Designing an antibody Fv against an Acidilobus MoaD family protein

The site on this MoaD family protein from Acidilobus posed a mixed chemical problem. Its strands displayed leucine and phenylalanine side chains, while its loops carried polar and charged groups, so a binder had to cover greasy surface without leaving buried charges unpaired. All structures and binding effects described here were computed rather than measured, and may be mistaken.

Target sequence: MRVTVLFGGQLAEAAGVHREELELPEGSSLADLLGELGRIHGPRLTSAMAGRVLVLVNGRSAEPSRAGEVRLSDGDFISILPPVSGGLT

Starting Fv: VH: QVQLQQSGPRLVRPSQTLSLTCAISGDSISRRNAGWSWIRQSPSRGLEWLGRTTWRGEWEDDYAVSVKSRITVNPDTSRNQFTLQLNSVTPEDTALYYCARTLNLDGTPRFAFAYWGQGTLVTVSS VL: QSALTQPASVSGSPGQSITISCTGTSSDVGFYDFVSWYQQHPDKAPKVLLYEVSERPSGVSSRFSGSKSGNTASLTISGLQAEDQADYHCSSVDIFFRSVFGGGTKLTVL

Here is the predicted structure of the unmutated complex.
Amino acid sequence: MRVTVLFGGQLAEAAGVHREELELPEGSSLADLLGELGRIHGPRLTSAMAGRVLVLVNGRSAEPSRAGEVRLSDGDFISILPPVSGGLT
Amino acid sequence: QVQLQQSGPRLVRPSQTLSLTCAISGDSISRRNAGWSWIRQSPSRGLEWLGRTTWRGEWEDDYAVSVKSRITVNPDTSRNQFTLQLNSVTPEDTALYYCARTLNLDGTPRFAFAYWGQGTLVTVSS
Amino acid sequence: QSALTQPASVSGSPGQSITISCTGTSSDVGFYDFVSWYQQHPDKAPKVLLYEVSERPSGVSSRFSGSKSGNTASLTISGLQAEDQADYHCSSVDIFFRSVFGGGTKLTVL
Repeated sequence: MRVTVLFGGQLAEAAGVHREELELPEGSSLADLLGELGRIHGPRLTSAMAGRVLVLVNGRSAEPSRAGEVRLSDGDFISILPPVSGGLT
Repeated sequence: QVQLQQSGPRLVRPSQTLSLTCAISGDSISRRNAGWSWIRQSPSRGLEWLGRTTWRGEWEDDYAVSVKSRITVNPDTSRNQFTLQLNSVTPEDTALYYCARTLNLDGTPRFAFAYWGQGTLVTVSS
Repeated sequence: QSALTQPASVSGSPGQSITISCTGTSSDVGFYDFVSWYQQHPDKAPKVLLYEVSERPSGVSSRFSGSKSGNTASLTISGLQAEDQADYHCSSVDIFFRSVFGGGTKLTVL
């Protein structure tokens, strides 16, 4: 399955891209995706993600601590952002 | 190819519920990641996106903050159509209403409205 | 969520180039690259001209081009023609993928 990852703020700088597409095994979880991103982008991204981040699946908040329970599907968008004051702007 | 045909009343009284239907031909409402939206247009507000429903193994709804408390977008897979329900309307809800579907490339939504219905002018008046 | 800011009107002569701006915030236009542009002639539904800032759907003239810098997206129409006289709308999404439109721009071809 193919998913699209969108990085905001300093996470885009850490990843070196604002957007990338990834192929994952069918039935992969959000935790699998986050692990794969760490493998692809290395310490710059994993260090940037060590703080609090906002993770959205198709615009909906997902708790990083429950990422293993979030199943991904073909065509999903995953946004990884720094925490945003005000949340809505 | 994809065609959207709208139907519904042109006059609604204040405090009533506005209901419109968008019938789909040339595609399935259950196409994964296709966004099925309602958009309205008025001289004072221009184009205003109201909400969307999308099939992703379950129906996922997204609504504009301004109408979130009053809106429902309902898919009807058996009739291959979707509806707008806007509760408690006022004259400020008078507008030309469109249904629209997002551009979908390689199964990925692009958040651009590529297909539009013909428009339905709805007047909210006593 | 506030509408994106577009100039109310622009004008140009046949053969000229014009640019229409669309200004949002760092939480919409400045955040993702999901900016799209629409042309709307009188009594007709909008027609998509560009998506993802600068991509043209099949069948859209290369005279229409797009760019973005910071929180402002731009539509440029080169080689203006009489049929370009229309209303032009921009759209983006916020971080939660809620769509937002600009106020619209009336283009007059003189």

Numbering is sequential along each chain. Antibody residues are labelled heavy or light, and each candidate was compared with the parent sequence, the best design up to that point.

The first candidate, heavy L103I + light S99W, changed CDR-H3 and CDR-L3 residues that had no stable contact with the target. With these mutations, predicted binding improved, and the candidate became the parent sequence. Neither new residue engaged the target, but heavy Arg32 gained a hydrogen bond to target Ser73, and light Phe31 left target Gly8. Any benefit was probably indirect, perhaps through loop shape.

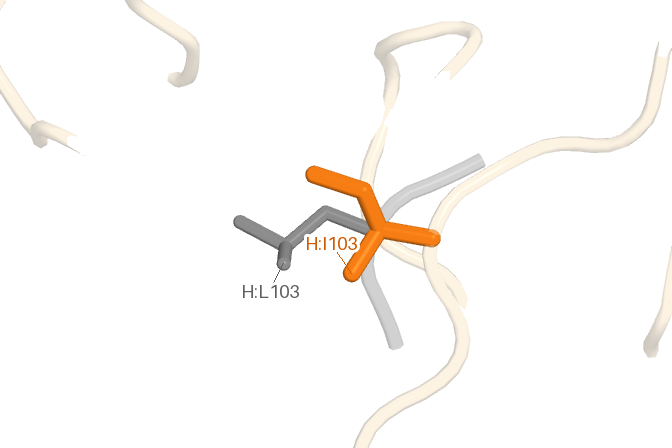
Heavy L103I, old side chain gray and new orange, with no target residues (blue in other close-ups) near enough to draw. Dashes in these pictures mark polar contacts in a single prediction; the description keeps to bonds found in a majority of the models.

Heavy D106G + light F97M altered a noncontacting CDR-H3 aspartate and a CDR-L3 ring that lay against target Leu6, Asn58, Gly59 and Phe77. The pair severely compromised predicted affinity and was dropped. Methionine kept the other contacts but lost target Leu6, while light Ile95 lost target Leu81. A flexible chain may have replaced the flat ring poorly, although glycine could also have loosened CDR-H3.

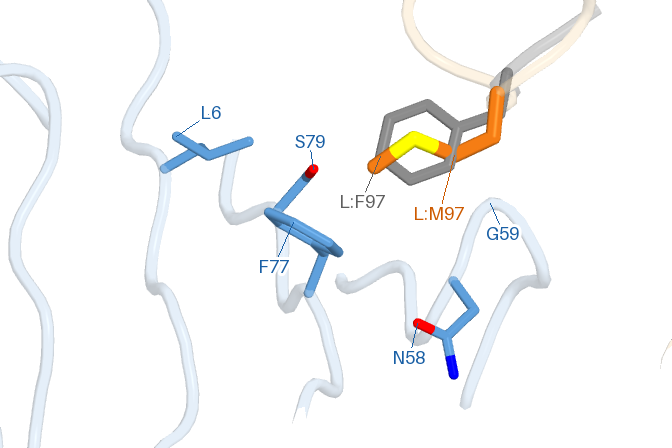
Light F97M with target Leu6, Asn58, Gly59, Phe77 and Ser79.

Heavy D61G + light F97S replaced the same ring and a CDR-H2 aspartate joined to target Arg60 by a backbone hydrogen bond. Put simply, this Fv was predicted to stick far less tightly, and the parent stayed. No reliable bound arrangement emerged, so contacts could not explain the loss, though serine offers little nonpolar surface.

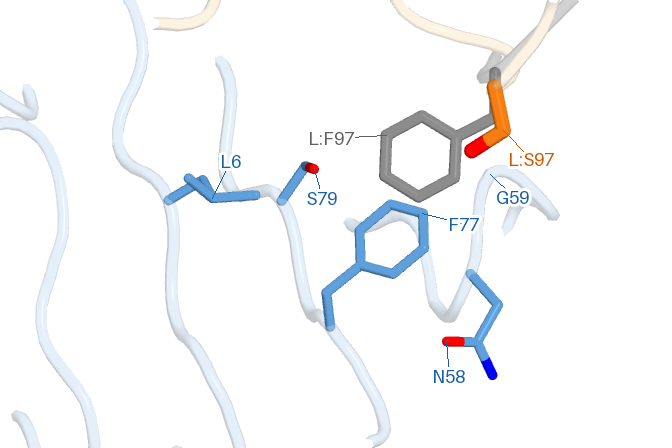
Light F97S with target Leu6, Asn58, Gly59, Phe77 and Ser79.

Heavy E58R + heavy T108I changed a CDR-H2 glutamate without a target partner and a CDR-H3 threonine resting on target Phe77. With this pair, modelled binding strengthened, and both mutations were carried forward. Isoleucine kept that contact and also reached target Arg2. Heavy Arg58 sat near target Arg60, normally a repulsive pairing, so added nonpolar packing may have outweighed a charge penalty, but neither mutation was tested alone.

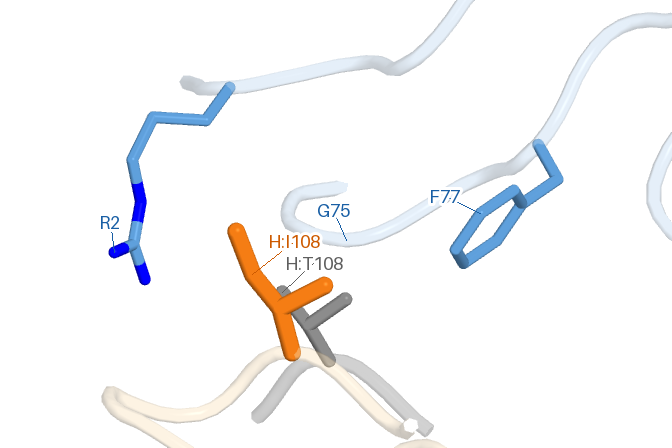
Heavy T108I with target Arg2, Gly75 and Phe77.

Heavy A34K + heavy T102V involved CDR-H1 and CDR-H3 positions lacking lasting target contacts. The mutations left predicted affinity about the same and were not kept. Both residues remained uninvolved. Elsewhere, a new salt bridge from heavy Asp106 to target Arg2 may have balanced lost packing between heavy Glu60 and target Arg60.

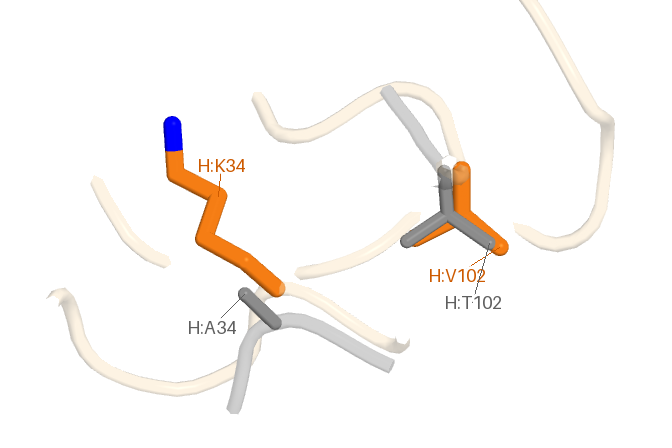
Heavy A34K + heavy T102V, with no target residue near enough to draw.

Heavy G35E + light Y32A changed a noncontacting CDR-H1 glycine and a CDR-L1 tyrosine that touched target Leu6 and hydrogen-bonded to target Ser79. This candidate was predicted to stick more tightly and became the parent sequence. Neither new residue held a target contact. Light Phe31 now met target Leu6, possibly standing in for the tyrosine, but heavy Asp106 and Ile108 lost target Arg2, and Ile108 also left target Phe77. The contacts did not readily explain the gain.

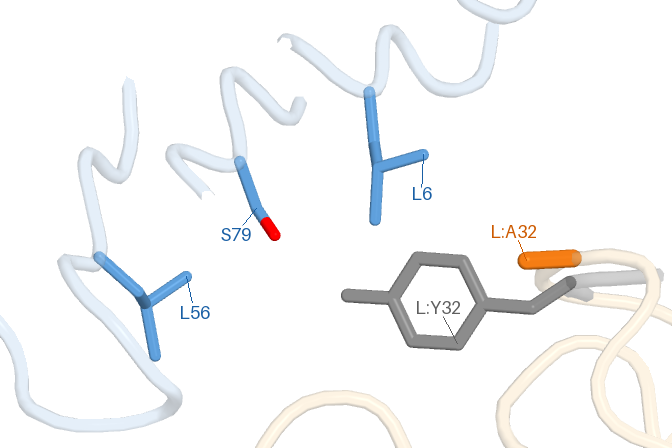
Light Y32A with target Leu6, Leu56 and Ser79.

Light S27Y + light F34E fell in CDR-L1, where the serine grazed target Leu88 and the phenylalanine covered target Leu6 and Phe77. With these changes, computed binding weakened, and the parent was retained. Tyrosine lay against target Val84 and Leu88, glutamate formed a salt bridge with target Arg19, and heavy Arg110 formed another with target Glu21. Charges are costly to pull out of water, so these gains may not have repaid the lost aromatic packing.

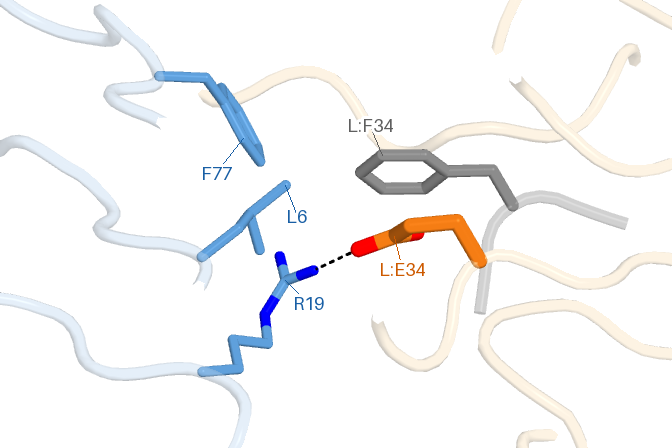
Light F34E with target Leu6, Arg19 and Phe77.

Heavy A34S + light F97M paired a noncontacting CDR-H1 position with the ring spanning target Leu6, Asn58, Gly59 and Phe77. The mutations reduced predicted affinity and were set aside. Serine found no partner, and methionine again missed target Leu6. Seeing this beside a different companion mutation strengthened the inference that the ring mattered.

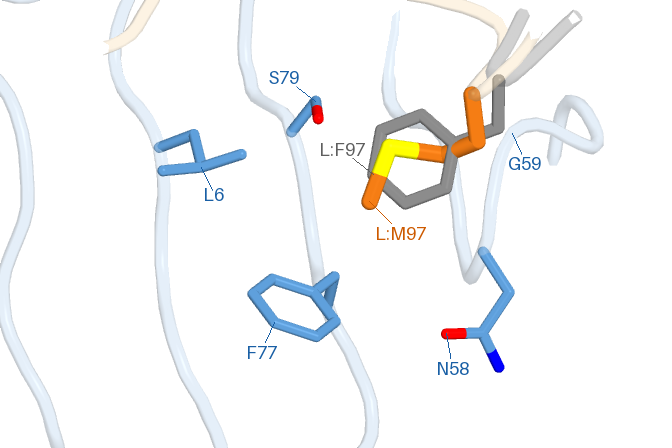
Light F97M with target Leu6, Asn58, Gly59, Phe77 and Ser79.

Light S26T + light I95Y changed a CDR-L1 serine without a stable contact and a CDR-L3 isoleucine touching target Leu81. In short, the Fv was expected to hold less tightly, so the parent stood. Threonine added no contact, while tyrosine reached target Leu88 as well as Leu81. Heavy Glu60, however, lost its salt bridge to target Arg60, suggesting that the bulkier residue may have shifted the interface.

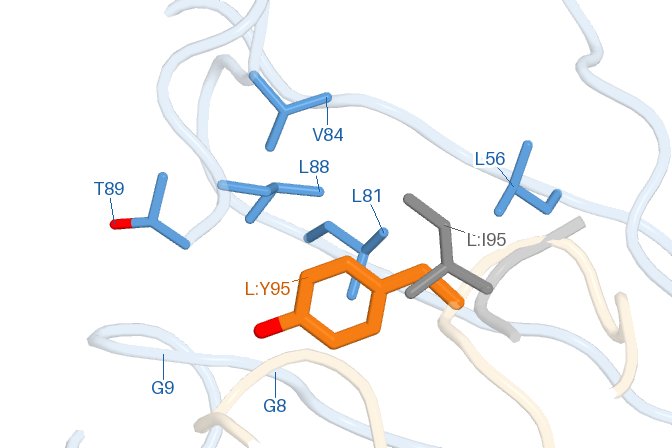
Light I95Y with nearby target residues including Leu56, Leu81, Val84 and Leu88.

Heavy N33K + heavy R56L replaced a CDR-H1 asparagine hydrogen-bonded to the backbone of target Asp74 and a CDR-H2 arginine lying against target Asn58. With both replaced, predicted binding declined, and neither mutation was kept. Lysine traded the hydrogen bond for contact with target Gly75 and a salt bridge to target Asp76. Leucine only brushed target Asn58, and heavy Asp62 lost its salt bridge to target Arg60. The original polar network probably fitted these loops better.

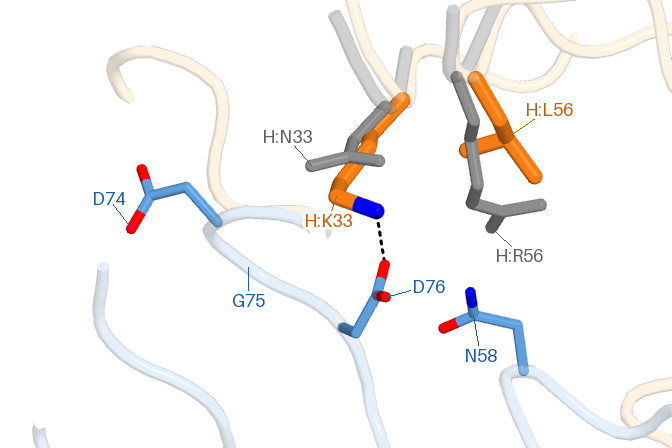
Heavy N33K + heavy R56L with target Asn58, Asp74, Gly75 and Asp76.

Light S54D + light F96Y altered a noncontacting CDR-L2 serine and a CDR-L3 ring on target Leu56. The pair essentially spared predicted affinity, and the parent was unchanged. Aspartate remained uninvolved and tyrosine preserved the contact, presumably because there was room for its hydroxyl.

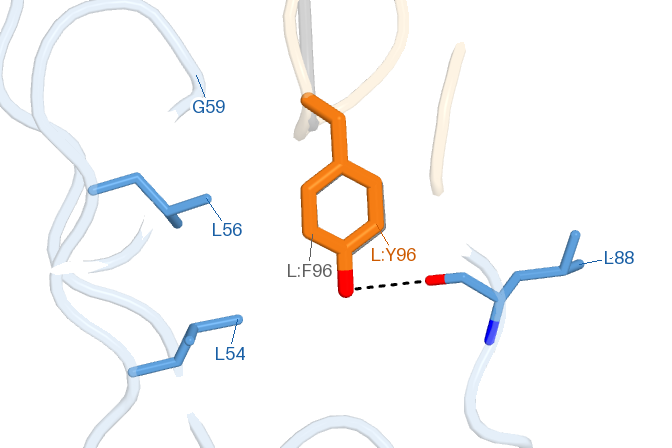
Light F96Y with target Leu54, Leu56, Gly59 and Leu88.

Light I95R + light F97S changed the isoleucine on target Leu81 and the ring on target Leu6, Asn58, Gly59 and Phe77. Put simply, this candidate was predicted to stick much more weakly and was discarded. It could not be placed confidently on the target. Making both nonpolar side chains polar plausibly removed much of the grip of CDR-L3.

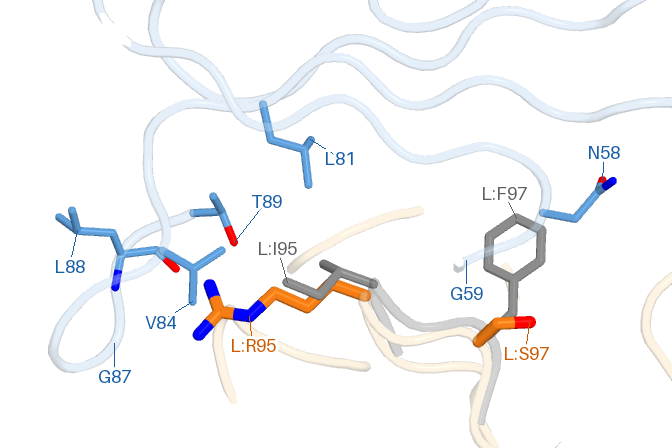
Light I95R + light F97S laid onto the parent's pose, with target residues including Asn58, Gly59, Leu81 and Leu88.

Heavy N33T + light F97T revisited that ring and the asparagine bonded to target Asp74. With the two threonines, modelled binding weakened sharply, and the parent remained. The bound geometry was too uncertain to assign contacts. Like serine, threonine was probably too small and polar to replace the ring, though the heavy mutation may have contributed.

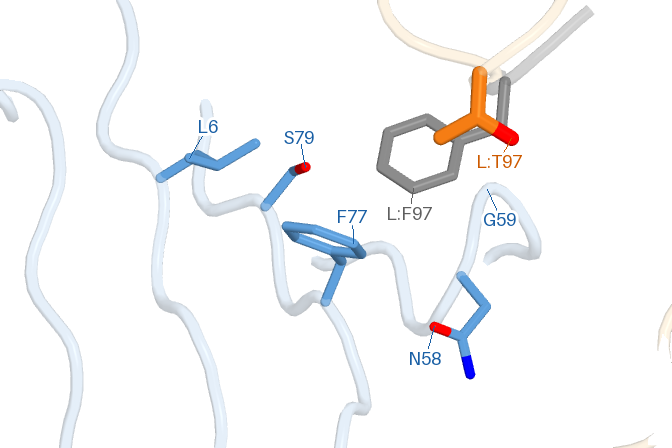
Light F97T with target Leu6, Asn58, Gly59, Phe77 and Ser79.

Heavy F111V + light F97L exchanged CDR-H3 and CDR-L3 rings that both met target Phe77. The mutations greatly lowered predicted affinity and were dropped. Valine scarcely reached that residue, while leucine, like methionine, kept target Asn58, Gly59 and Phe77 but lost Leu6. A new salt bridge from light Glu52 to target Arg19 evidently did not compensate. Side-chain size and shape seemed to matter beyond greasiness alone.

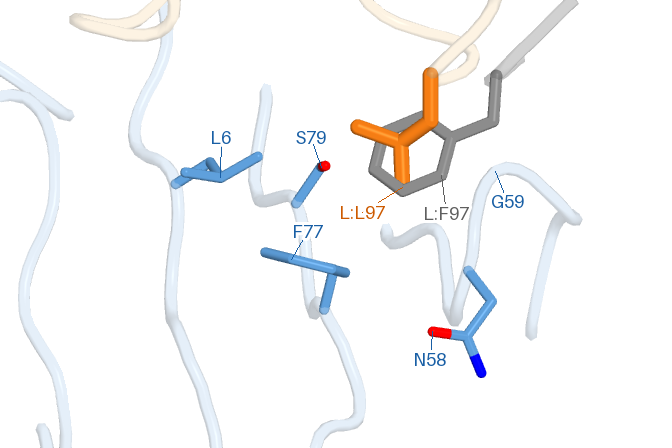
Light F97L with target Leu6, Asn58, Gly59, Phe77 and Ser79.

Heavy R56N + heavy D61Q changed the CDR-H2 residues that lay against target Asn58 and made a backbone hydrogen bond with target Arg60, respectively. The Fv was predicted to stick less tightly, and the parent was kept. Asparagine only skimmed target Asn58, Ser73 and Asp76, and glutamine made just a glancing contact with target Arg60. Either loss could have loosened the hold on this loop.

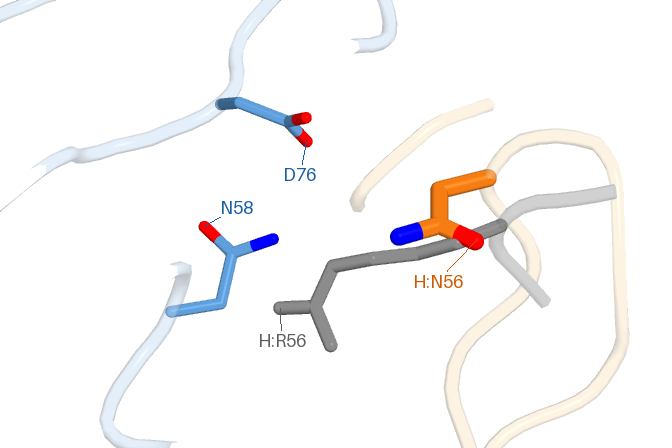
Heavy R56N with target Asn58 and Asp76.

The best design overall carried heavy G35E + E58R + L103I + T108I and light Y32A + S99W. It was predicted to bind far better than the starting Fv, with a confidently modelled interface.

Final Fv: VH: QVQLQQSGPRLVRPSQTLSLTCAISGDSISRRNAEWSWIRQSPSRGLEWLGRTTWRGRWEDDYAVSVKSRITVNPDTSRNQFTLQLNSVTPEDTALYYCARTINLDGIPRFAFAYWGQGTLVTVSS VL: QSALTQPASVSGSPGQSITISCTGTSSDVGFADFVSWYQQHPDKAPKVLLYEVSERPSGVSSRFSGSKSGNTASLTISGLQAEDQADYHCSSVDIFFRWVFGGGTKLTVL

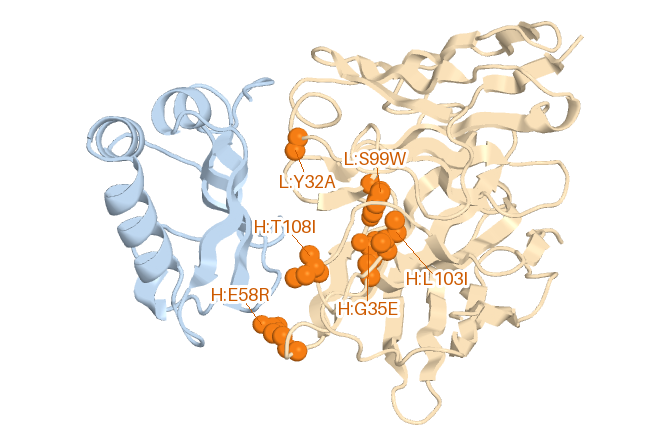
The final complex, target pale blue and Fv pale orange, with side chains that differ from the start as orange spheres.

The predictions favored broad nonpolar cover over the target's strands. The strongest case was for light Phe97, spanning target Leu6, Asn58, Gly59 and Phe77: every candidate replacing it fared worse, although each carried a second mutation. Around it, light Phe31 and Phe34 covered target Leu6, light Phe34 and heavy Pro109 and Phe111 met target Phe77, and light Phe31 and Ile95 met target Leu81. Light position 96 accepted either phenylalanine or tyrosine against target Leu56.

Along the target's loops, the predictions favored keeping the existing polar partners: heavy Asn33 for the backbone of target Asp74, the long heavy Arg56 for target Asn58, and heavy Glu60, Asp61 and Asp62 for salt bridges and a backbone hydrogen bond to target Arg60. They disfavored candidates that shrank the rings around target Phe77 or traded established contacts for new salt bridges. The predicted gains came from mutations at positions that ended up outside the stable contacts, with this core left intact.